Exploring substitutions in a minibinder against a type III secretion protein

The target is a type III secretion protein from Burkholderiaceae.

Target sequence: MQPDDDDDVAQLGRAVIDSIMGDRFDEAEALLERLCVARPAARSLLIFPVAIAIRRGRPQDALHLVNGLHEDERPDLKALCLHALGDPLWHSYAVEHQDSPDPDISKAMRGLLGIERQAHGFEPAR

Starting binder sequence: PPEELKKKYEEKMKKFEDPEYRQEFIERARKAGLSDEEIEKRLAKGMTSYYYEMLVYEAGENQ

Predicted structure:
Amino acid sequence: MQPDDDDDVAQLGRAVIDSIMGDRFDEAEALLERLCVARPAARSLLIFPVAIAIRRGRPQDALHLVNGLHEDERPDLKALCLHALGDPLWHSYAVEHQDSPDPDISKAMRGLLGIERQAHGFEPAR
Amino acid sequence: PPEELKKKYEEKMKKFEDPEYRQEFIERARKAGLSDEEIEKRLAKGMTSYYYEMLVYEAGENQ
Repeated sequence: MQPDDDDDVAQLGRAVIDSIMGDRFDEAEALLERLCVARPAARSLLIFPVAIAIRRGRPQDALHLVNGLHEDERPDLKALCLHALGDPLWHSYAVEHQDSPDPDISKAMRGLLGIERQAHGFEPAR
Repeated sequence: PPEELKKKYEEKMKKFEDPEYRQEFIERARKAGLSDEEIEKRLAKGMTSYYYEMLVYEAGENQ
């Protein structure tokens, strides 16, 4: 049996995403706050506030949020923010980390560089 | 193409909306030795991961 809080969190997460994709940013921010109250672990992900800031046309605010993390904790988010700023440093960050031992980071960096599309798509784990 | 990514996102979000899938995920994670805090982080990450992949893909297409 699932707690009702888990159902609320899943619905809030979808609602946040839908609001961002619909450019309803005040709604997205309100829903994100409710999500973070219901599941405090979501506060550390940063992808939602970064995406909101970028889509509002404020990529410098997005970079500021990422720079609040421990140095080099999320170079993939930093590269995404720099890309949104049009700052060519994003490319240097992506190249530097494209072979990161963290598969989430290396995948994101290769995606930004446009080279992940030629990956074989083999299932190394399943 | 972006429409294929949206379809994959919707399929994965449907799984996370299913309470039985979430309970099975939690049970597998506990058997693997994850703490409740780690499980909460993975549930939150699973909720966002395909949206993040879509954002990265779109950024790479625009260079």

All structures and effects on binding here are computed estimates, and none has been tested by experiment.

1. Does a binder with Y21->F and Y51->F still hold onto the target as well as the starting design? Yes, about as well in the prediction, so the starting design remains the incumbent, the best so far. In binder helix 3, F51 keeps the tyrosine's place against target I17, I20, M21, F48 and A51 and adds I47, suggesting that this nonpolar patch has little need for a hydroxyl. Position 21, in helix 2, makes no lasting target contact either way.

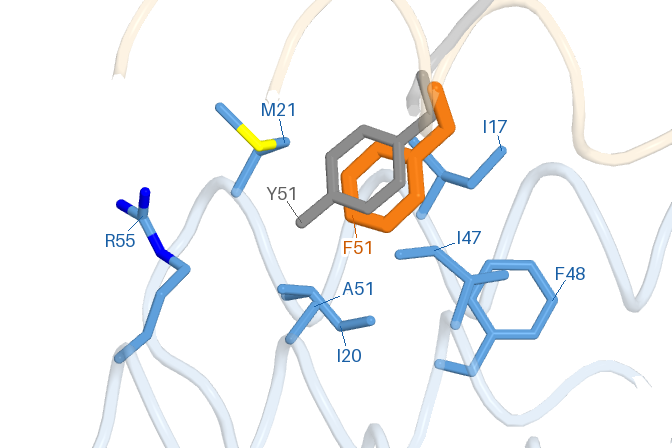
Y51->F beside target I17, I20, M21 and F48, with the old side chain gray, the new one orange and target residues blue. Each close-up shows one of several predicted models, with close polar atoms joined by dashes; the text counts only contacts that most of the models share.

2. Is the pair L43->Q and K45->N deleterious to binding? Yes, it is predicted to be, and the incumbent stays. In helix 3, L43 rests against target R39, and K45 forms a salt bridge with target D104. The variant cannot be placed reliably on the target, but giving up both nonpolar surface and a complementary charge is a plausible cause.

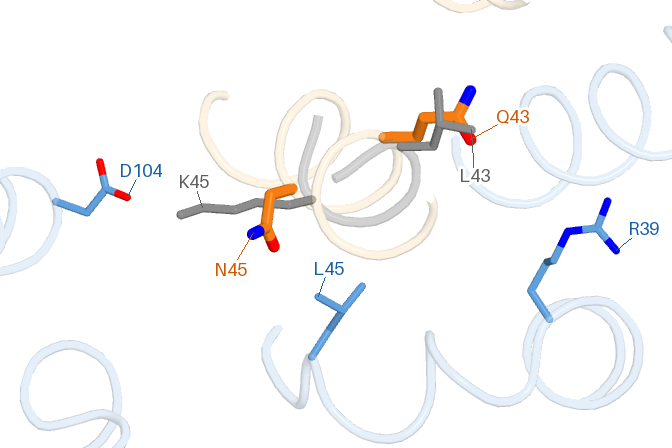
L43->Q and K45->N with target R39, L45 and D104.

3. Will E40->R and A59->R let the binder engage the target more strongly? No, far less strongly as modelled, and both are discarded. In helix 3, E40 pairs with target R39, while A59 nestles against target H83 with a backbone hydrogen bond. Arginine might repel the former and crowd the latter, though no dependable pose confirms this.

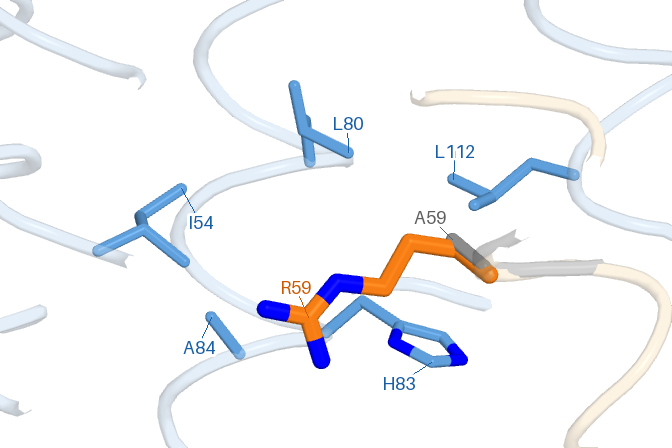
A59->R with target L80, H83 and A84.

4. Would K12->F, Y21->F and G60->Q leave the design binding any differently from the incumbent? Yes, it is predicted to bind more strongly, and becomes the new incumbent. Near the end of helix 3, G60 only grazes target G111 and L112, whereas Q60 hydrogen-bonds to the backbone of that G111. Positions 12 (helix 1) and 21 have no stable target contact before or after. Elsewhere, binder F16 gains target A10 and binder Y51 loses target M21. The new bond may help, but the credit cannot be divided.

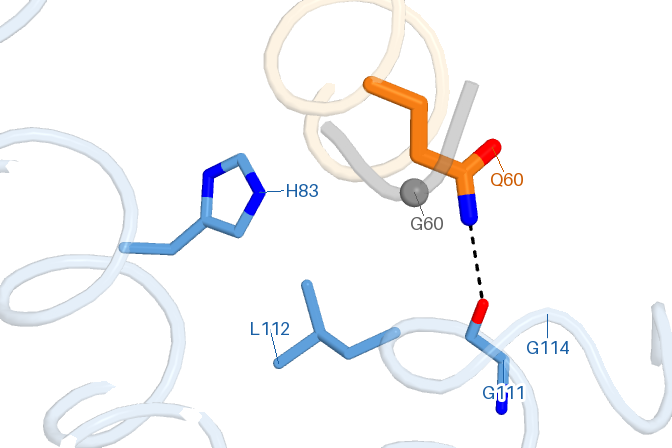
G60->Q with target H83, G111 and L112, the old binder overlaid on the new pose.

5. What is your estimate for E40->D, Y52->F and Q60->Y: is binding improved, impaired or maintained? Likely maintained, by the prediction, so the incumbent stands. Along helix 3, the shorter D40 loses the salt bridge to target R39, and F52 loses both target L80 and a hydrogen bond to the backbone of target D76. Y60 trades glutamine's hydrogen bond for packing against target L113 and G114, which may offset those losses.

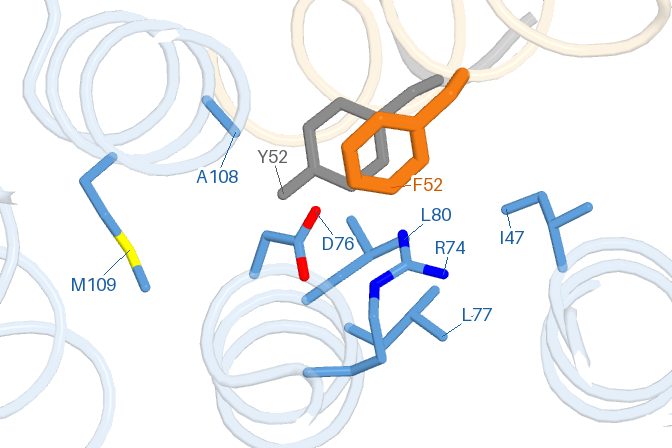
Y52->F with target I47, D76, L77 and L80.

6. Does the variant with L34->V and E58->V still hold on as well? No, it is expected to hold on far less well, and is dropped. E58, in helix 3, forms a salt bridge with target R55 that valine cannot make. L34 lies in a loop without regular target contact, so any effect there may be indirect. The variant's pose is too uncertain to distinguish these possibilities.

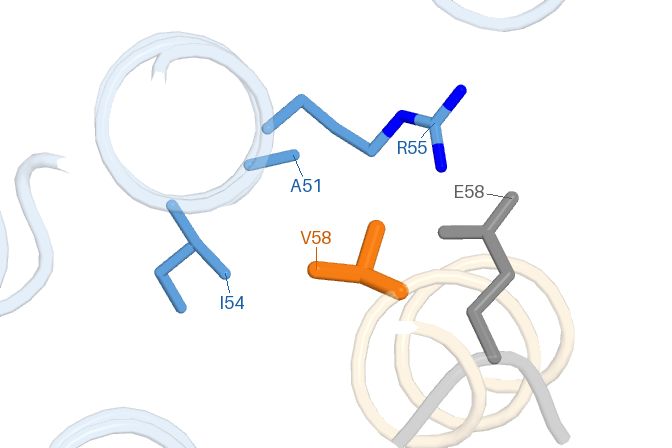
E58->V with target A51, I54 and R55.

7. Is R28->E with Y52->F deleterious? Yes, predicted binding weakens, and the incumbent remains. F52 again gives up target L80 and the hydrogen bond to target D76. Position 28, in helix 2, has no consistent target partner, but binder R22 in the same helix loses its salt bridge to target D6. Either substitution could contribute.

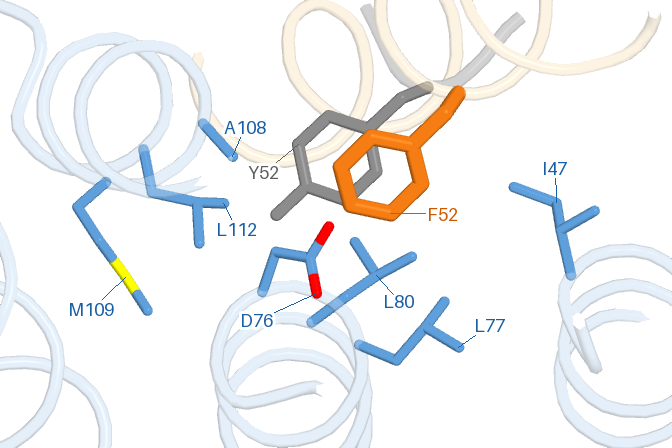
Y52->F among target D76, L77, L80 and A108.

8. Will E17->W and G46->I make the binder engage more strongly? No, less strongly in the prediction, so neither is kept. E17, in helix 1, forms a salt bridge with target R14, while the uncharged tryptophan merely brushes that region. Position 46, in helix 3, stays off the interface, though its added bulk might contribute to the shift in the binder's pose. Binder L43 and A44 also leave target R39.

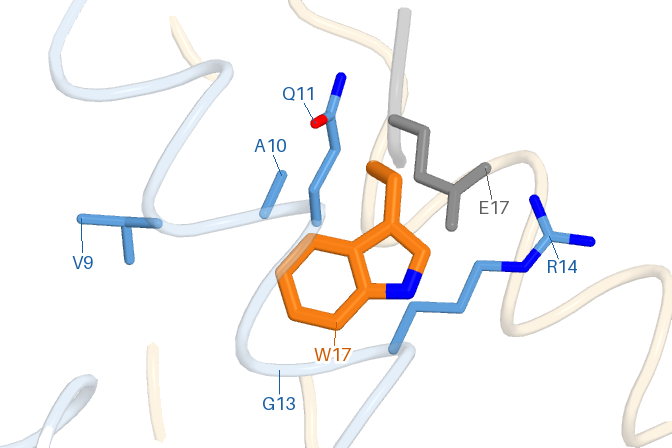
E17->W with target V9, Q11 and R14.

9. Would F21->V and R42->W make any difference to binding? Yes, computed binding is far weaker, and the variant is set aside without a reliable pose. F21 has no settled target contact, and R42, in helix 3, only skims target R126. The contacts do not explain so large a loss.

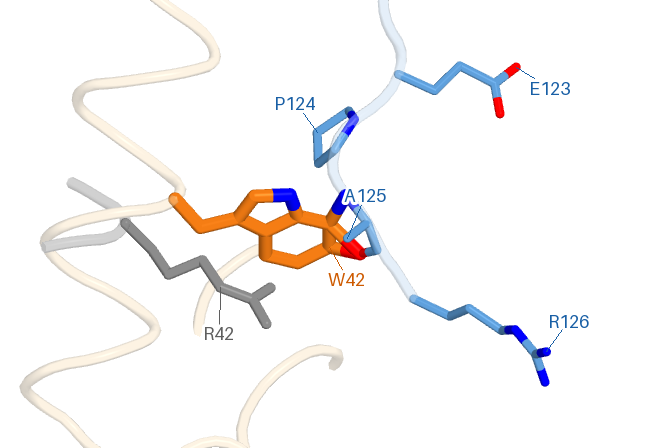
R42->W with target P124, A125 and R126.

10. Would you estimate that Y51->F with L55->V improves, impairs or maintains binding? It likely improves it, according to the prediction, and this variant becomes the incumbent. F51 retains target I17, I47, F48 and A51 and adds I20 and M21. A helical turn away, the smaller V55 keeps target L80 but withdraws from target I47 and A51. Valine may give the ring room to settle, which would fit the lack of gain when F51 accompanies L55 in variant 1, although the backgrounds differ.

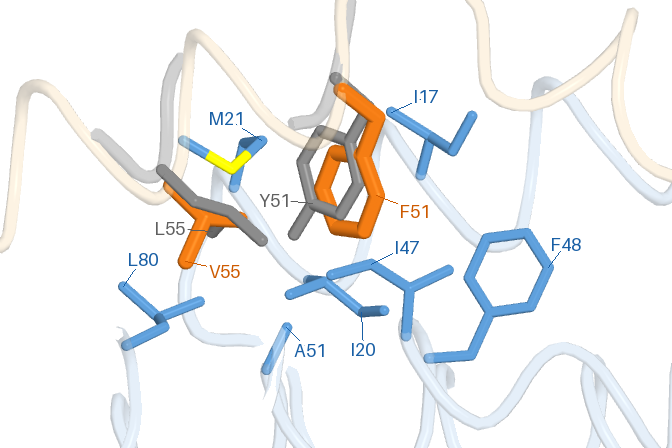
Y51->F and L55->V with target I20, M21, I47, F48 and L80.

11. Does the binder hold on as well with Y9->V and E17->Q? No, its predicted hold is far weaker, and the incumbent stays. In helix 1, Y9 lies against target I17 and hydrogen-bonds to target D18, and the short valine does neither. Q17 still reaches target R14, but with a hydrogen bond in place of a salt bridge. Both changes may loosen this helix's attachment.

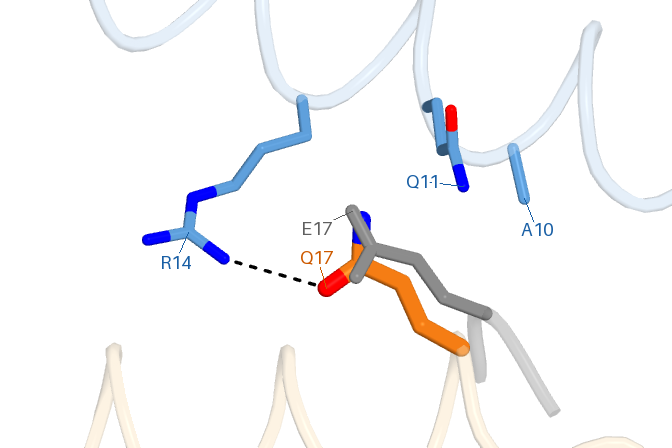
E17->Q with target A10, Q11 and R14.

12. Are F25->Y and Y52->N deleterious together? Yes, severely so in the model, and neither carries forward. Position 25, in helix 2, loses its packing against target F122 and P124. N52 touches only target I47, abandoning the tyrosine's contacts with target D76, L77, L80 and A108, and the binder shifts. A small polar side chain probably fills this largely nonpolar site poorly.

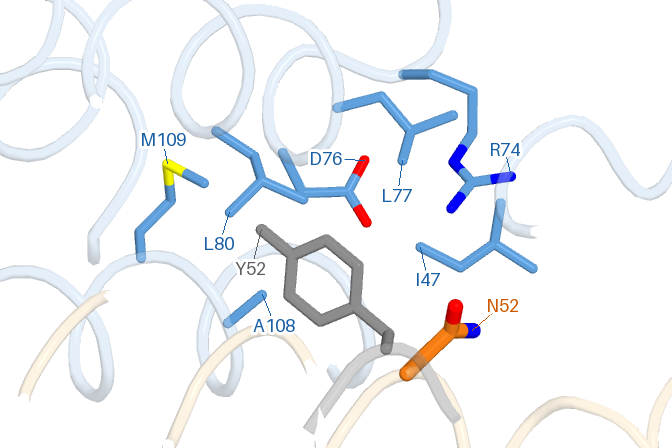
Y52->N with target I47, D76, L77 and A108.

13. Will A44->P and M47->L strengthen engagement? No, it is predicted to be far weaker, so the incumbent holds. In helix 3, A44 sits against target R39, A41 and A42, and M47 against target L35. No trustworthy pose emerges. Proline may distort the helix, and branched leucine may fit less well than flexible methionine.

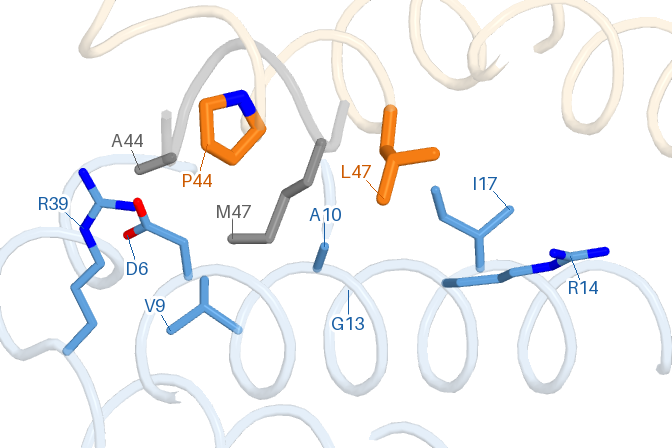
A44->P and M47->L with target V9, G13 and R39.

14. Would the design bind any differently with T48->V and Y50->F? Yes, more weakly as computed, and both are dropped. Each removes a hydroxyl from helix 3. Position 48 keeps target F48 but exchanges target I47 for L45, while position 50 loses target H120. Binder E10 also loses its salt bridge to target R14, and new contacts near the target's C-terminus apparently fail to compensate.

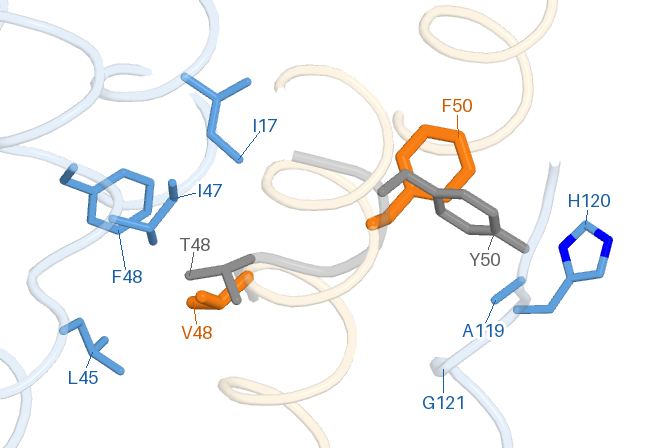
T48->V and Y50->F with target L45, I47, F48 and H120.

15. Do you expect M13->Q with Y52->F to improve, impair or maintain binding? The prediction is that it likely impairs it, leaving the incumbent in place. Q13, in helix 1, lies against target R14 as methionine does, though it is more polar. F52 keeps the tyrosine's packing and adds target I47, but cannot hydrogen-bond to target D76. The cost could come from either site.

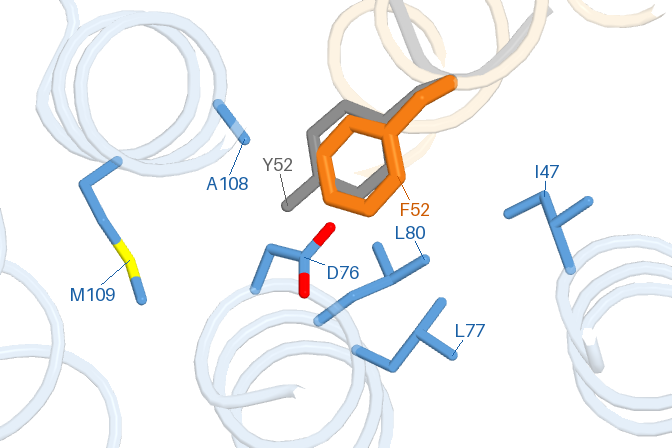
Y52->F beside target I47, D76 and L80.

16. Does the variant with A44->L and Y52->F hold on as well as the incumbent? Yes, and even better in the prediction, so it takes over. L44 keeps target A41 and A42 and trades target R39 for nonpolar L45, which binder T48 now touches too. F52 lies against target I47, D76 and L77, without the hydrogen bond. Since earlier variants containing F52 bring no gain, leucine's packing is a plausible contributor, but it is not tested alone.

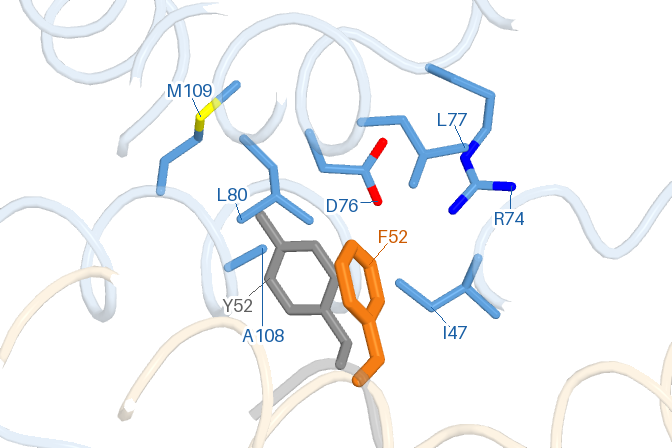
Y52->F with target I47, D76 and L77.

17. Is the combination of M13->F, R42->Y and F51->L deleterious? Yes, predicted binding falls sharply, and it is rejected. L51 touches the same target residues as phenylalanine, F13 adds target I17, and position 42 remains off the interface. Elsewhere, binder F16 leaves target A10, and binder E40 loses its salt bridge to target R39. Leucine may fill the nonpolar patch less fully, but contacts at the substituted sites do not explain the drop.

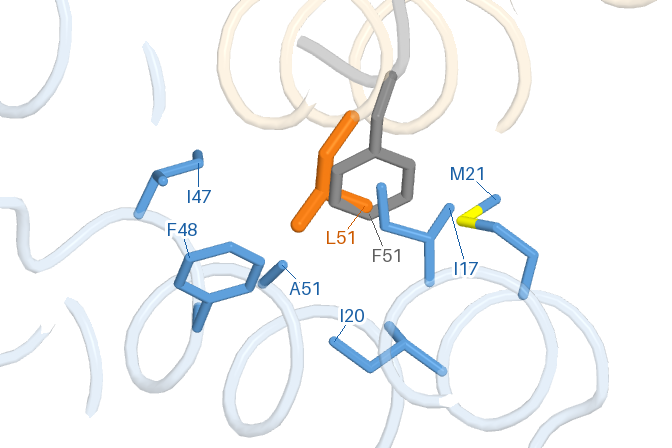
F51->L with target I17, I20, M21 and F48.

18. Will Y57->K and Q60->V let the binder engage more strongly? No, far less strongly by prediction, and the incumbent is unchanged. Late in helix 3, Y57 rests against target R117, a contact that lysine loses, perhaps through charge repulsion. V60 keeps target L112 but loses target G114. Nearby, binder A59 loses its hydrogen bond to target H83 and binder Q63 leaves target W90, suggesting that this whole end loosens.

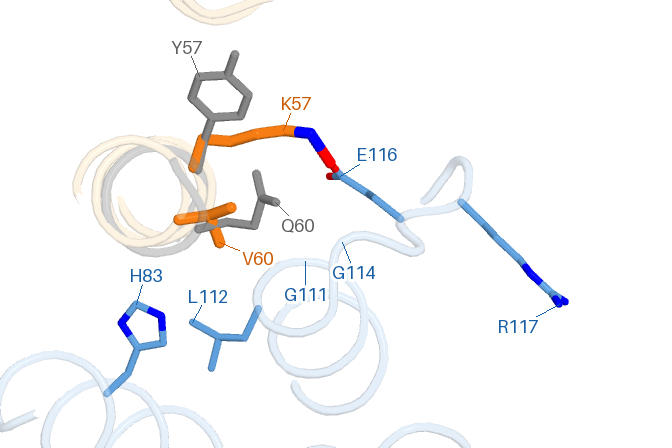
Y57->K and Q60->V with target L112, G114 and R117.

19. Would F16->I and F52->I change how the design binds? Yes, it is modelled to bind more weakly, and neither is adopted. I16, in helix 1, preserves the contact with target A10. I52 keeps target I47 but loses target D76 and L77, suggesting that it lacks the ring's reach.

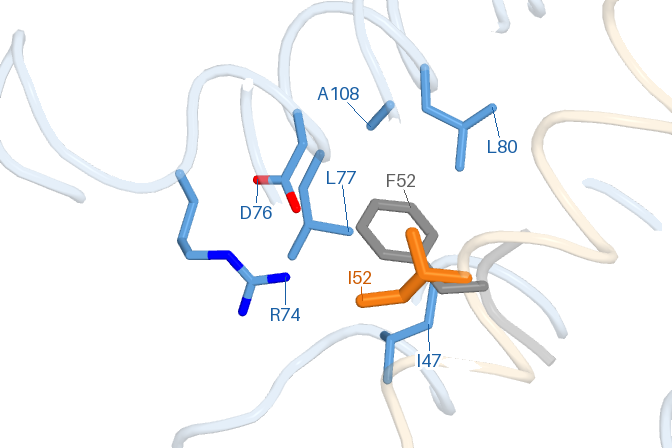
F52->I with target I47, D76 and L77.

The best design overall is variant 16, carrying K12->F, Y21->F, A44->L, Y51->F, Y52->F, L55->V and G60->Q. It is predicted to bind far better than the starting design, and its interface is modelled with confidence.

Final binder sequence: PPEELKKKYEEFMKKFEDPEFRQEFIERARKAGLSDEEIEKRLLKGMTSYFFEMVVYEAQENQ

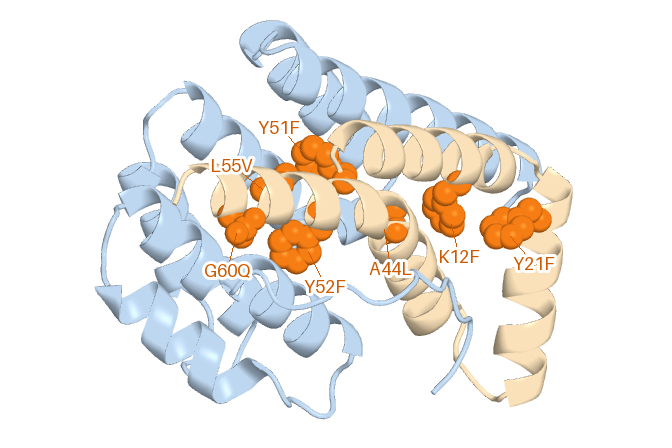
The final complex, with the target pale blue, the binder pale orange and side chains that differ from the start as orange spheres.

The predictions favor a binder whose helix 3 presents a largely nonpolar face: F51 in the patch around target I17, I20, M21 and F48, an aromatic ring at 52 reaching target D76 and L77, L44 beside target L45, and V55 against target L80. Farther along, they favor Y57 against target R117 and Q60 near target L112. Around this core, the best model pairs binder E17, E40 and E58 with target R14, R39 and R55, binder K45 with target D104, and binder Y9 with target I17 and D18.

Because the substitutions come in groups, lessons about single positions remain inferences. With that caution, the predictions argue against neutralizing or reversing those binder charges, replacing the rings at 9, 51, 52 or 57 with nonaromatic side chains, and placing proline at 44 or arginine at 59.